A minibinder against an actinomycete XRE-family regulator, one variant at a time

The target is a transcriptional regulator with an XRE-family HTH domain, from Actinomycetes.

Target sequence: MLEGVGGRLKRLRAQRRMTLTDVATATGISTSTMSRLETGQRRPTLELLLALSHVYRVPLDDLVAAPVQGDPRIRLKPSRVKGRTVIPLTQQPDGTQAWKIVIPTSKVTPELRAHDGHEWIYVLSGHLRLVLGAEDWVLAPGEVAEFSTDKPHWFGSTGDEPAEILSIFSRPGERMHVRGPAPHA

Starting binder, a minibinder of 64 residues: PKYLDFDNLSFDDNSELSDAQIKLVGQLAQYYRYGIDNIDPSIFGIDEEVVEAMFEKIKEYDEQ

A model of the two together, with the target as the first chain:
Amino acid sequence: MLEGVGGRLKRLRAQRRMTLTDVATATGISTSTMSRLETGQRRPTLELLLALSHVYRVPLDDLVAAPVQGDPRIRLKPSRVKGRTVIPLTQQPDGTQAWKIVIPTSKVTPELRAHDGHEWIYVLSGHLRLVLGAEDWVLAPGEVAEFSTDKPHWFGSTGDEPAEILSIFSRPGERMHVRGPAPHA
Amino acid sequence: PKYLDFDNLSFDDNSELSDAQIKLVGQLAQYYRYGIDNIDPSIFGIDEEVVEAMFEKIKEYDEQ
């Protein structure tokens, strides 16, 4: 059911009343390459997508078919990062981001990092090791930790069992469920 | 597989993108456009460099 990237590129060009020659002039992408991209005979490169995003004045995520708005149900798109399953729970571009993270059993040595922001962690199942500065905590299911991420931190497996957590992260000046601008002035 | 695999994420500007990589590009571009750089980078682990490289590439084009 979803339109392919090629079909979307063709529609965007038609909406702007541009010929393939017009696009070639503006981007340096040959008309044969554009034709093959639009028909699905060639896959895009990152450089081609960025050039087309610029010329069509369409954000890159919209160029490649962002999720349909208006449906309040969020389609979960799990990712795997260093053995962890990371599931975004929010799609709103502004404000607090929520994630479900499944952490496999592991005996990895903590590598503490610091960044701007604030984090809330709720343990759904298993036990979570949280290292925060010089402190080393084990959180049980149902426990919640809140901390500023500018303090060196790491969280992960206790080494004994997998853990599932909710992670809620925000930058300074943003609030969960807040509408309106994030003040810094 | 129905998962995006960030552990194997590698972008080369001149490489053709698979359908899965195109979806990942879209997701990272959405993160960038709306200022979702408040994701705790420790969630991504070592491939922060790939995410940052993608963000810098998008920023470069946005500032043209």

Every structure and every effect on binding described here is computed from models, and none of it has been tested in the laboratory.

The first variant is p.Glu16His/p.Glu48Arg, made in the starting binder, which serves as the first working design. Binder Glu16 sits in a loop, where it forms a salt bridge with target Arg42 and lies against target Arg43. Binder Glu48, on the second helix, has no steady contact with the target. The way I see it, p.Glu16His/p.Glu48Arg is a predicted non-event for binding, so the working design stays as it was. The binder settles in a slightly different pose, in which His16 hydrogen-bonds to the backbone of target Arg43 and rests on target Thr45, while Arg48 still reaches nothing. The new polar contact may make up for the lost charge pair.

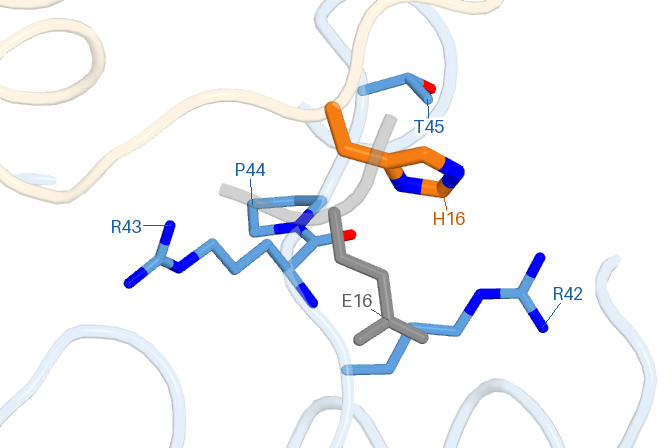
Close-up of p.Glu16His, with the old side chain in gray, the new one in orange and target residues Arg42, Arg43, Pro44 and Thr45 in blue. Each close-up shows one of several predicted models, with close polar atoms joined by dashes; the discussion ignores those that don't recur across predictions.

The second variant, p.Glu16Pro/p.Glu48Tyr, returns to the same two positions. The working design still has Glu16 paired with target Arg42, and Glu48 free of the target. If p.Glu16Pro/p.Glu48Tyr is introduced into the binder, binding to the target is predicted to stay about the same, and the substitutions are not kept. Pro16 makes only light contact with target Arg43, Pro44 and Thr45, and Tyr48 finds no partner. Binder Asp13 also loses its contact with target Glu47. Since those two residues are both negatively charged, that loss may cost little.

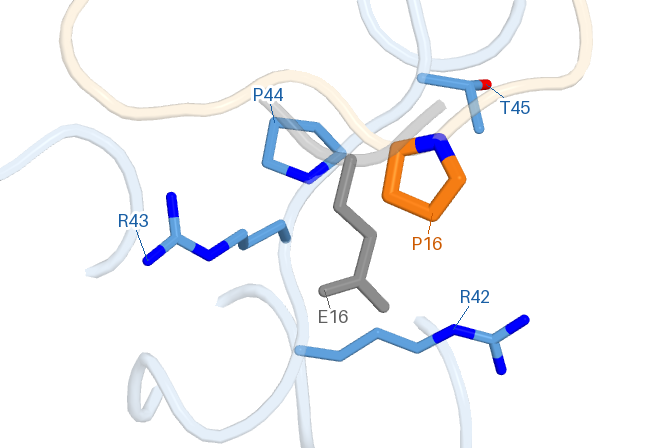
Close-up of p.Glu16Pro beside target residues Arg42, Arg43, Pro44 and Thr45.

Next comes p.Ile46Gln/p.Gln64Tyr. Binder Ile46 lies in a loop with no steady target contact, and binder Gln64, at the end of the chain, only brushes target His54. The p.Ile46Gln/p.Gln64Tyr variant's predicted binding to the target parallels that of the working design, which is left unchanged. The pose shifts, but neither Gln46 nor Tyr64 gains a steady contact. Substitutions this far from the target's surface have little direct means of changing binding, which probably explains the result.

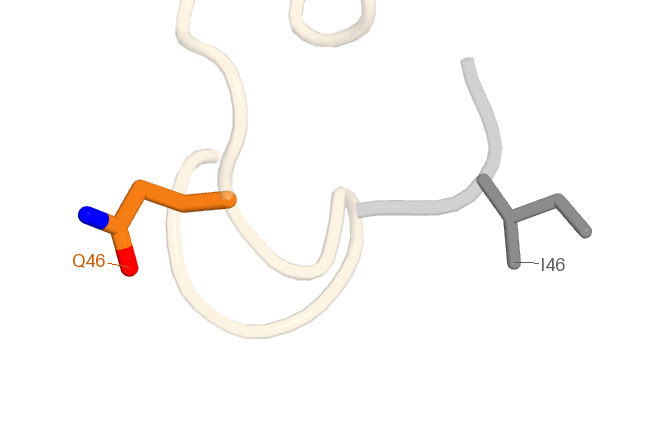
Close-up of p.Ile46Gln, with the old binder laid onto the new pose and no target residue close enough to be drawn.

The fourth variant is p.Asn14Met/p.Met54Ser. Binder Asn14, in a loop, lightly touches target Thr45, and binder Met54, on the second helix, rests on target Leu46. Swapped into the working design, the p.Asn14Met/p.Met54Ser change is predicted to impair binding to the target, and it is dropped. The model gives no reliable placement for this variant, so its new contacts cannot be read. One plausible factor is that serine, small and polar, is a poor replacement for methionine against a greasy leucine, but the two substitutions were not tested apart.

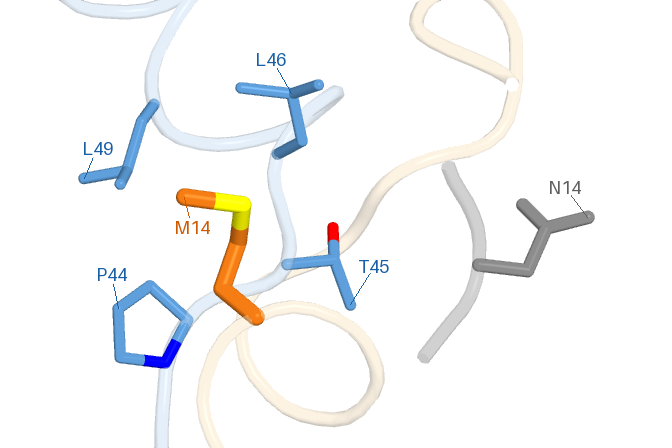
Close-up of p.Asn14Met, with the variant laid onto the earlier design's pose, near target residues Pro44, Thr45, Leu46 and Leu49.

The fifth variant is p.Gln30Thr/p.Ile58Leu. Binder Gln30, on the first helix, lies against target Asp61, and binder Ile58, on the second helix, sits on target Leu60. The way I see it, p.Gln30Thr/p.Ile58Leu is another predicted non-event for binding, and the working design carries on without it. Thr30 keeps the contact with target Asp61 and adds a hydrogen bond to it, while Leu58 touches target Leu50 and Leu60 only lightly. A polar gain and a weaker hydrophobic contact may roughly cancel.

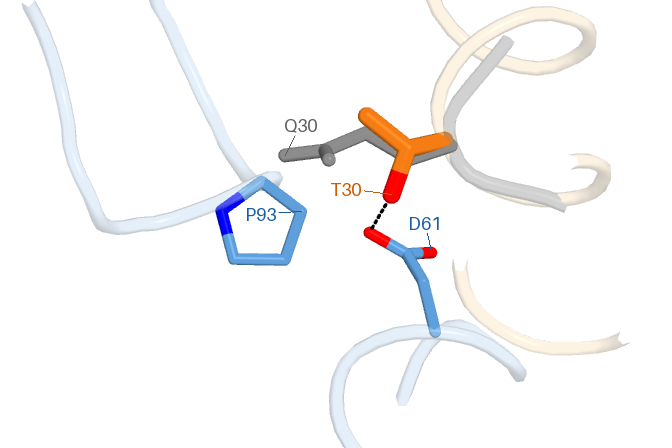
Close-up of p.Gln30Thr, with the old binder laid onto the new pose, near target residues Asp61 and Pro93.

The sixth variant is p.Asp13Ala/p.Lys57Arg, and both positions face target Glu47. Binder Asp13, in a loop, rests against that residue despite sharing its negative charge. Binder Lys57, on the second helix, forms a salt bridge with it and also lies on target Leu50. If p.Asp13Ala/p.Lys57Arg is introduced into the binder, binding to the target is predicted to improve by a large margin. Both substitutions are carried forward into the working design. In a shifted pose, the backbone of Ala13 hydrogen-bonds with the backbones of target Leu46 and Glu47, and its side chain sits against both residues. Arg57 keeps the salt bridge and now rests on target Leu46, and binder Asn14 gains a contact with target Glu47. Relief from the clash of like charges is a likely contributor, though the pair does not show how much each substitution adds.

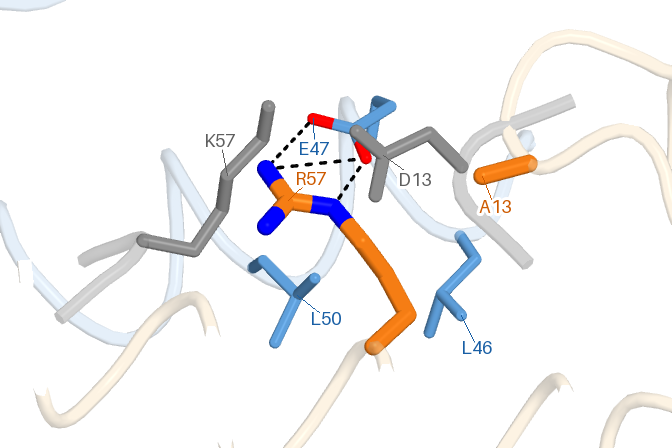
Close-up of p.Asp13Ala/p.Lys57Arg beside target residues Leu46, Glu47 and Leu50.

The next variant, p.Leu17Val/p.Ser18Ala, tests the loop just before the first helix. The backbone of binder Leu17 hydrogen-bonds with that of target Pro44, and its side chain covers target Pro44 and Thr45. Its neighbor Ser18 grazes target Arg43. The p.Leu17Val/p.Ser18Ala variant's predicted binding to the target falls far below that of the working design, which remains as it was. No dependable pose emerges, so the new contacts are unknown. Valine is smaller than leucine and may cover the target less well, but the size of the drop is not explained by contacts alone.

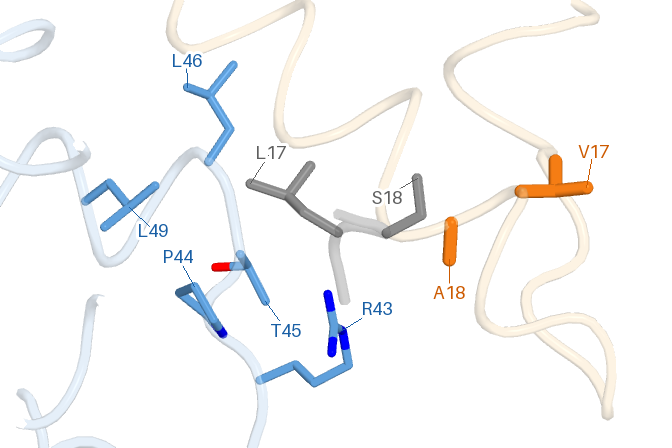
Close-up of p.Leu17Val/p.Ser18Ala, with the variant laid onto the earlier design's pose, near target residues Arg43, Pro44, Thr45, Leu46 and Leu49.

The eighth variant is p.Ile22Asp/p.Arg57Tyr. Binder Ile22, on the first helix, sits on target Pro44 and Val64, and Arg57 holds its salt bridge with target Glu47 while resting on target Leu46. Swapped into the working design, the p.Ile22Asp/p.Arg57Tyr change is predicted to impair binding to the target severely, and neither substitution is kept. The modeled placement is again too uncertain to read. The likely reason is twofold: a negative charge enters a hydrophobic contact, and the positive charge facing target Glu47 disappears. Their shares cannot be separated.

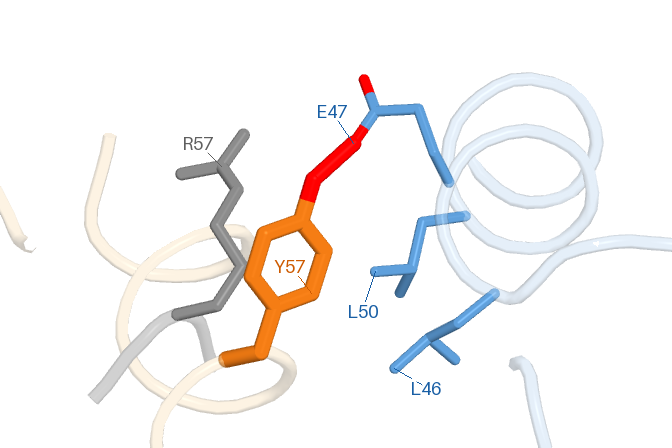
Close-up of p.Arg57Tyr beside target residues Leu46, Glu47 and Leu50.

The ninth variant, p.Phe11Trp/p.Ile22Val, makes milder changes. Binder Phe11, in a loop, rests on target Leu46, and Ile22 still sits on target Pro44 and Val64. The way I see it, p.Phe11Trp/p.Ile22Val is a predicted non-event for binding, and the working design does not change. Trp11 keeps the contact with target Leu46, while Val22 keeps target Val64 but loses Pro44. The pose moves, bringing binder Met54 onto target Leu46 and binder Tyr61 onto target His54. Both new side chains remain hydrophobic, which probably explains why they are tolerated.

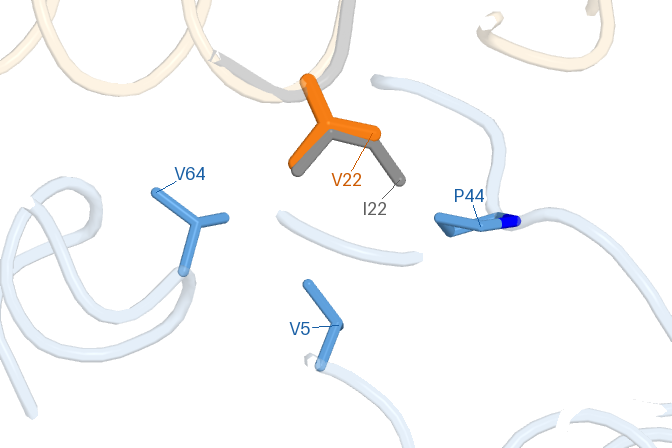
Close-up of p.Ile22Val, with the old binder laid onto the new pose, near target residues Val5, Pro44 and Val64.

The tenth variant is p.Arg33Phe/p.Asp37Asn. Binder Arg33, on the first helix, forms a salt bridge with target Asp61 and lies on target Pro59, whereas binder Asp37, in a loop, has no steady target contact. If p.Arg33Phe/p.Asp37Asn is introduced into the binder, binding to the target is predicted to weaken greatly, so Arg33 and Asp37 stay. No trustworthy pose is available for the variant. Phenylalanine cannot replace the positive charge opposite target Asp61, which is the likeliest cause.

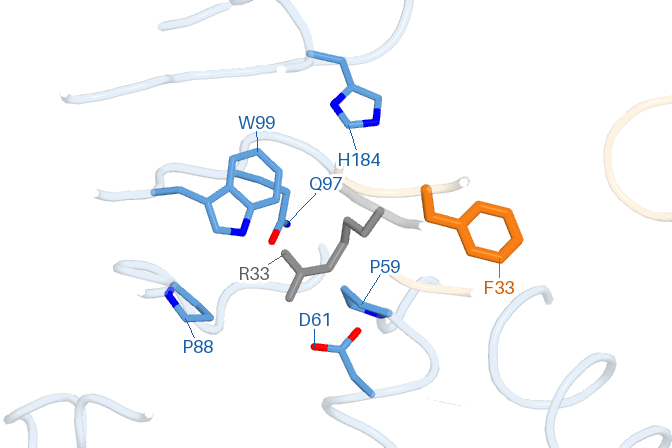
Close-up of p.Arg33Phe, with the variant laid onto the earlier design's pose, near target residues Pro59, Asp61, Pro88, Gln97, Trp99 and His184.

The eleventh variant is p.Ser18Trp/p.Ile39Gln. Binder Ser18 only skims target Arg43, and binder Ile39, in a loop, has no steady contact with the target. The p.Ser18Trp/p.Ile39Gln variant's predicted binding to the target is far poorer than that of the working design, which is retained. The variant's pose is not reliable, and the earlier contacts do not account for so large a loss. Tryptophan's bulk may be hard to fit beside the target, but that remains a guess.

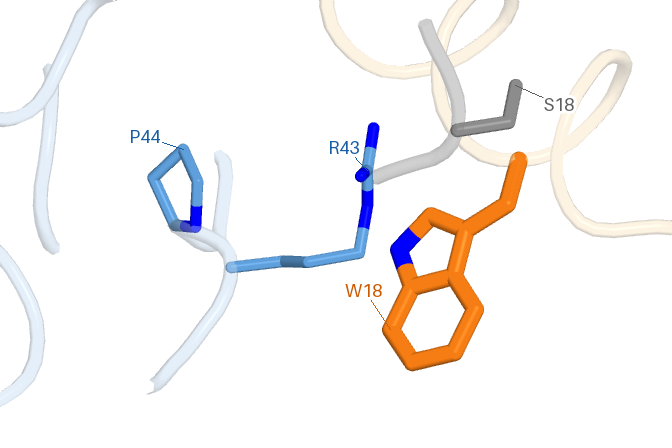
Close-up of p.Ser18Trp, with the variant laid onto the earlier design's pose, near target residues Arg43 and Pro44.

The twelfth variant is p.Gly26Leu/p.Tyr31His. Binder Gly26, on the first helix, comes lightly against target Asp61 and Val64, and binder Tyr31, on the same helix, has no steady target contact. Swapped into the working design, the p.Gly26Leu/p.Tyr31His change is predicted to impair binding to the target, and it goes no further. Leu26 actually gains contact with target Asp61, Val64 and Ala65, and binder Tyr61 reaches target His54, while His31 touches nothing steadily. But the pose shifts and binder Ile22 loses target Val64. The larger side chain may push the helix out of a better fit.

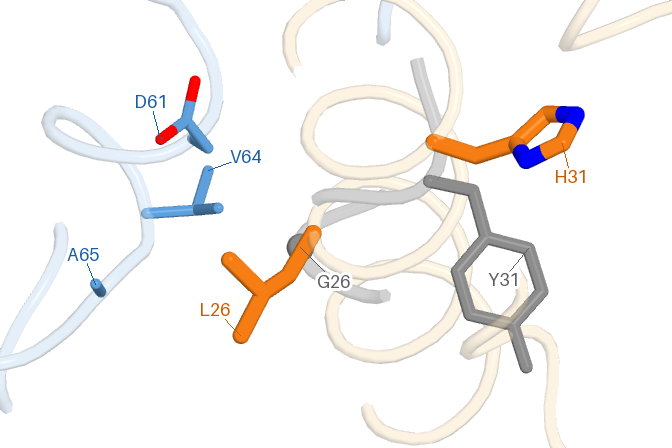
Close-up of p.Gly26Leu/p.Tyr31His, with the old binder laid onto the new pose, near target residues Asp61, Val64 and Ala65.

The thirteenth variant is p.Phe11Leu/p.Ala13Arg. Phe11 rests on target Leu46, and Ala13 has its backbone hydrogen bonds and side-chain contacts with target Leu46 and Glu47. The way I see it, p.Phe11Leu/p.Ala13Arg is a predicted loss for binding, and Phe11 and Ala13 remain in place. Arg13 does form a salt bridge with target Glu47, but the backbone hydrogen bonds are gone and Leu11 only grazes target Leu46. In the shifted pose, binder Asn14 leaves target Glu47, and Leu17 trades target Pro44 for Leu46. The added charge pair apparently does not repay these losses.

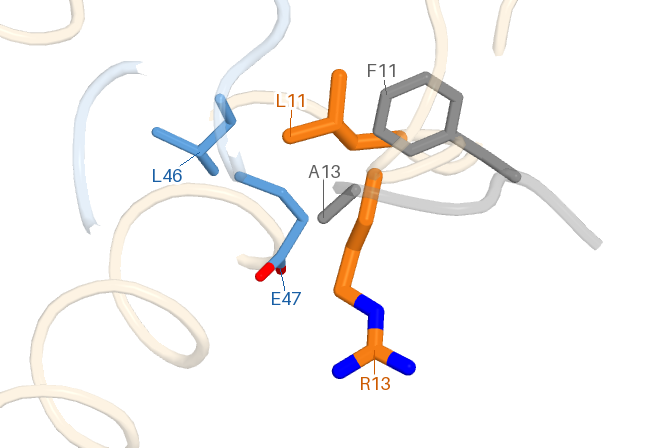
Close-up of p.Ala13Arg/p.Phe11Leu beside target residues Leu46 and Glu47.

The fourteenth variant, p.Glu16Gly/p.Arg33Gln, alters two charged residues together. Glu16 pairs with target Arg42 and lies on target Arg43, and Arg33 pairs with target Asp61 and lies on target Pro59. If p.Glu16Gly/p.Arg33Gln is introduced into the binder, binding to the target is predicted to weaken greatly, and the working design is kept. Gly16 and Gln33 retain only slight contacts, although binder Tyr61 gains one with target His54. Losing two salt bridges at once is the probable reason.

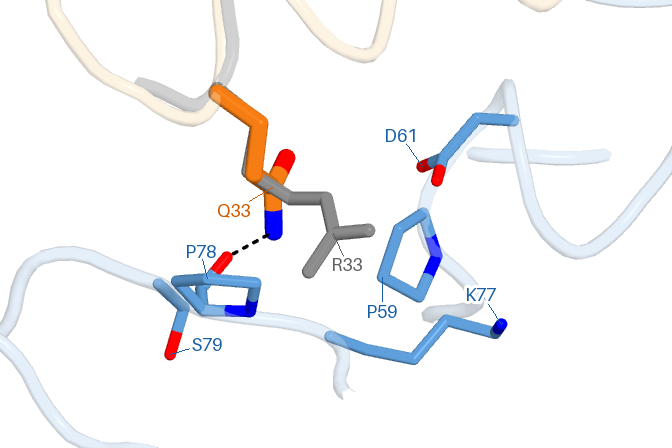
Close-up of p.Arg33Gln, with the old binder laid onto the new pose, near target residues Pro59, Asp61, Lys77, Pro78 and Ser79.

The fifteenth variant is p.Ala29Ser/p.Asp62Tyr. Binder Ala29, on the first helix, sits against target Leu60 and Asp61, while binder Asp62, on the second helix, has no steady target contact. The p.Ala29Ser/p.Asp62Tyr variant's predicted binding to the target clearly outperforms that of the working design, and both substitutions are carried forward. Ser29 keeps the old contacts and adds hydrogen bonds to target Asp61, to both its side chain and its backbone. Tyr62 hydrogen-bonds to the backbone of target Leu60. Elsewhere, Arg57 reaches target Leu50 and Tyr61 engages target Ser53. The new polar contacts probably help, but the two substitutions are not separated.

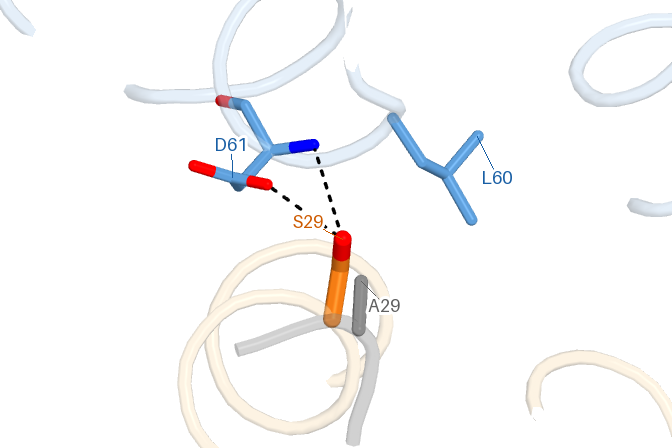
Close-up of p.Ala29Ser beside target residues Leu60 and Asp61.

The last variant is p.Glu16Asn/p.Glu52Lys. Glu16 still has its salt bridge with target Arg42 and its contact with target Arg43, and binder Glu52, on the second helix, has no steady target contact. Swapped into the working design, the p.Glu16Asn/p.Glu52Lys change is not predicted to alter binding to the target appreciably, and it is not adopted. The pose shifts, Asn16 stays against target Arg43 without the salt bridge, and Lys52 reaches nothing. That remaining contact may be enough at this position.

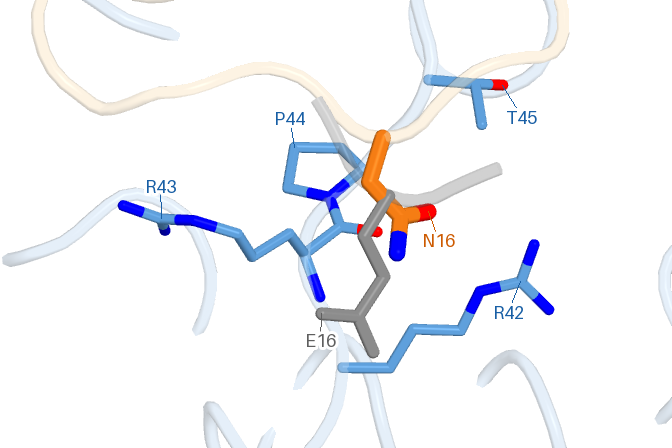
Close-up of p.Glu16Asn beside target residues Arg42, Arg43, Pro44 and Thr45.

The best design overall is therefore the p.Ala29Ser/p.Asp62Tyr variant, which also carries p.Asp13Ala/p.Lys57Arg. Its predicted binding is far better than that of the starting binder.

Final binder: PKYLDFDNLSFDANSELSDAQIKLVGQLSQYYRYGIDNIDPSIFGIDEEVVEAMFERIKEYYEQ

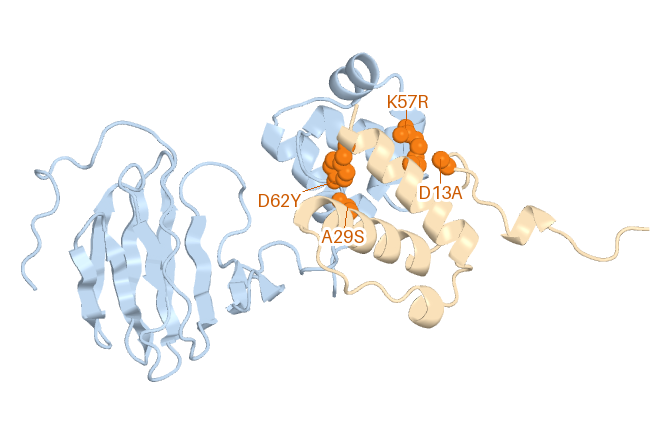
The whole final complex, with the target in pale blue, the binder in pale orange and the side chains that differ from the start as orange spheres.

Taken together, the predictions favor a binder that matches charge at a few points and stays hydrophobic between them. Around target Glu47, they favor a small, uncharged residue at binder position 13 and a positive one at 57. Arginine at 13 did poorly despite its salt bridge, though it came with a change at 11. Near target Asp61, arginine at 33 looks especially valuable: both variants that removed it were predicted to be far weaker, although each carried a second substitution. Serine at 29 and tyrosine at 62 are favored as a pair that adds hydrogen bonds at target Leu60 and Asp61.

For the greasy contacts, position 22 appears to want an aliphatic side chain, since valine was tolerated and aspartate appeared in a much weaker pair. Position 11 accepts phenylalanine or tryptophan against target Leu46, and leucine at 17 is best left alone. Position 16 is more forgiving: histidine, proline and asparagine all left predicted binding about level, so its salt bridge with target Arg42 seems dispensable. What the predictions advise against is negative charge facing target Glu47, loss of positive charge facing target Asp61, and, more tentatively, added bulk at positions 18 and 26.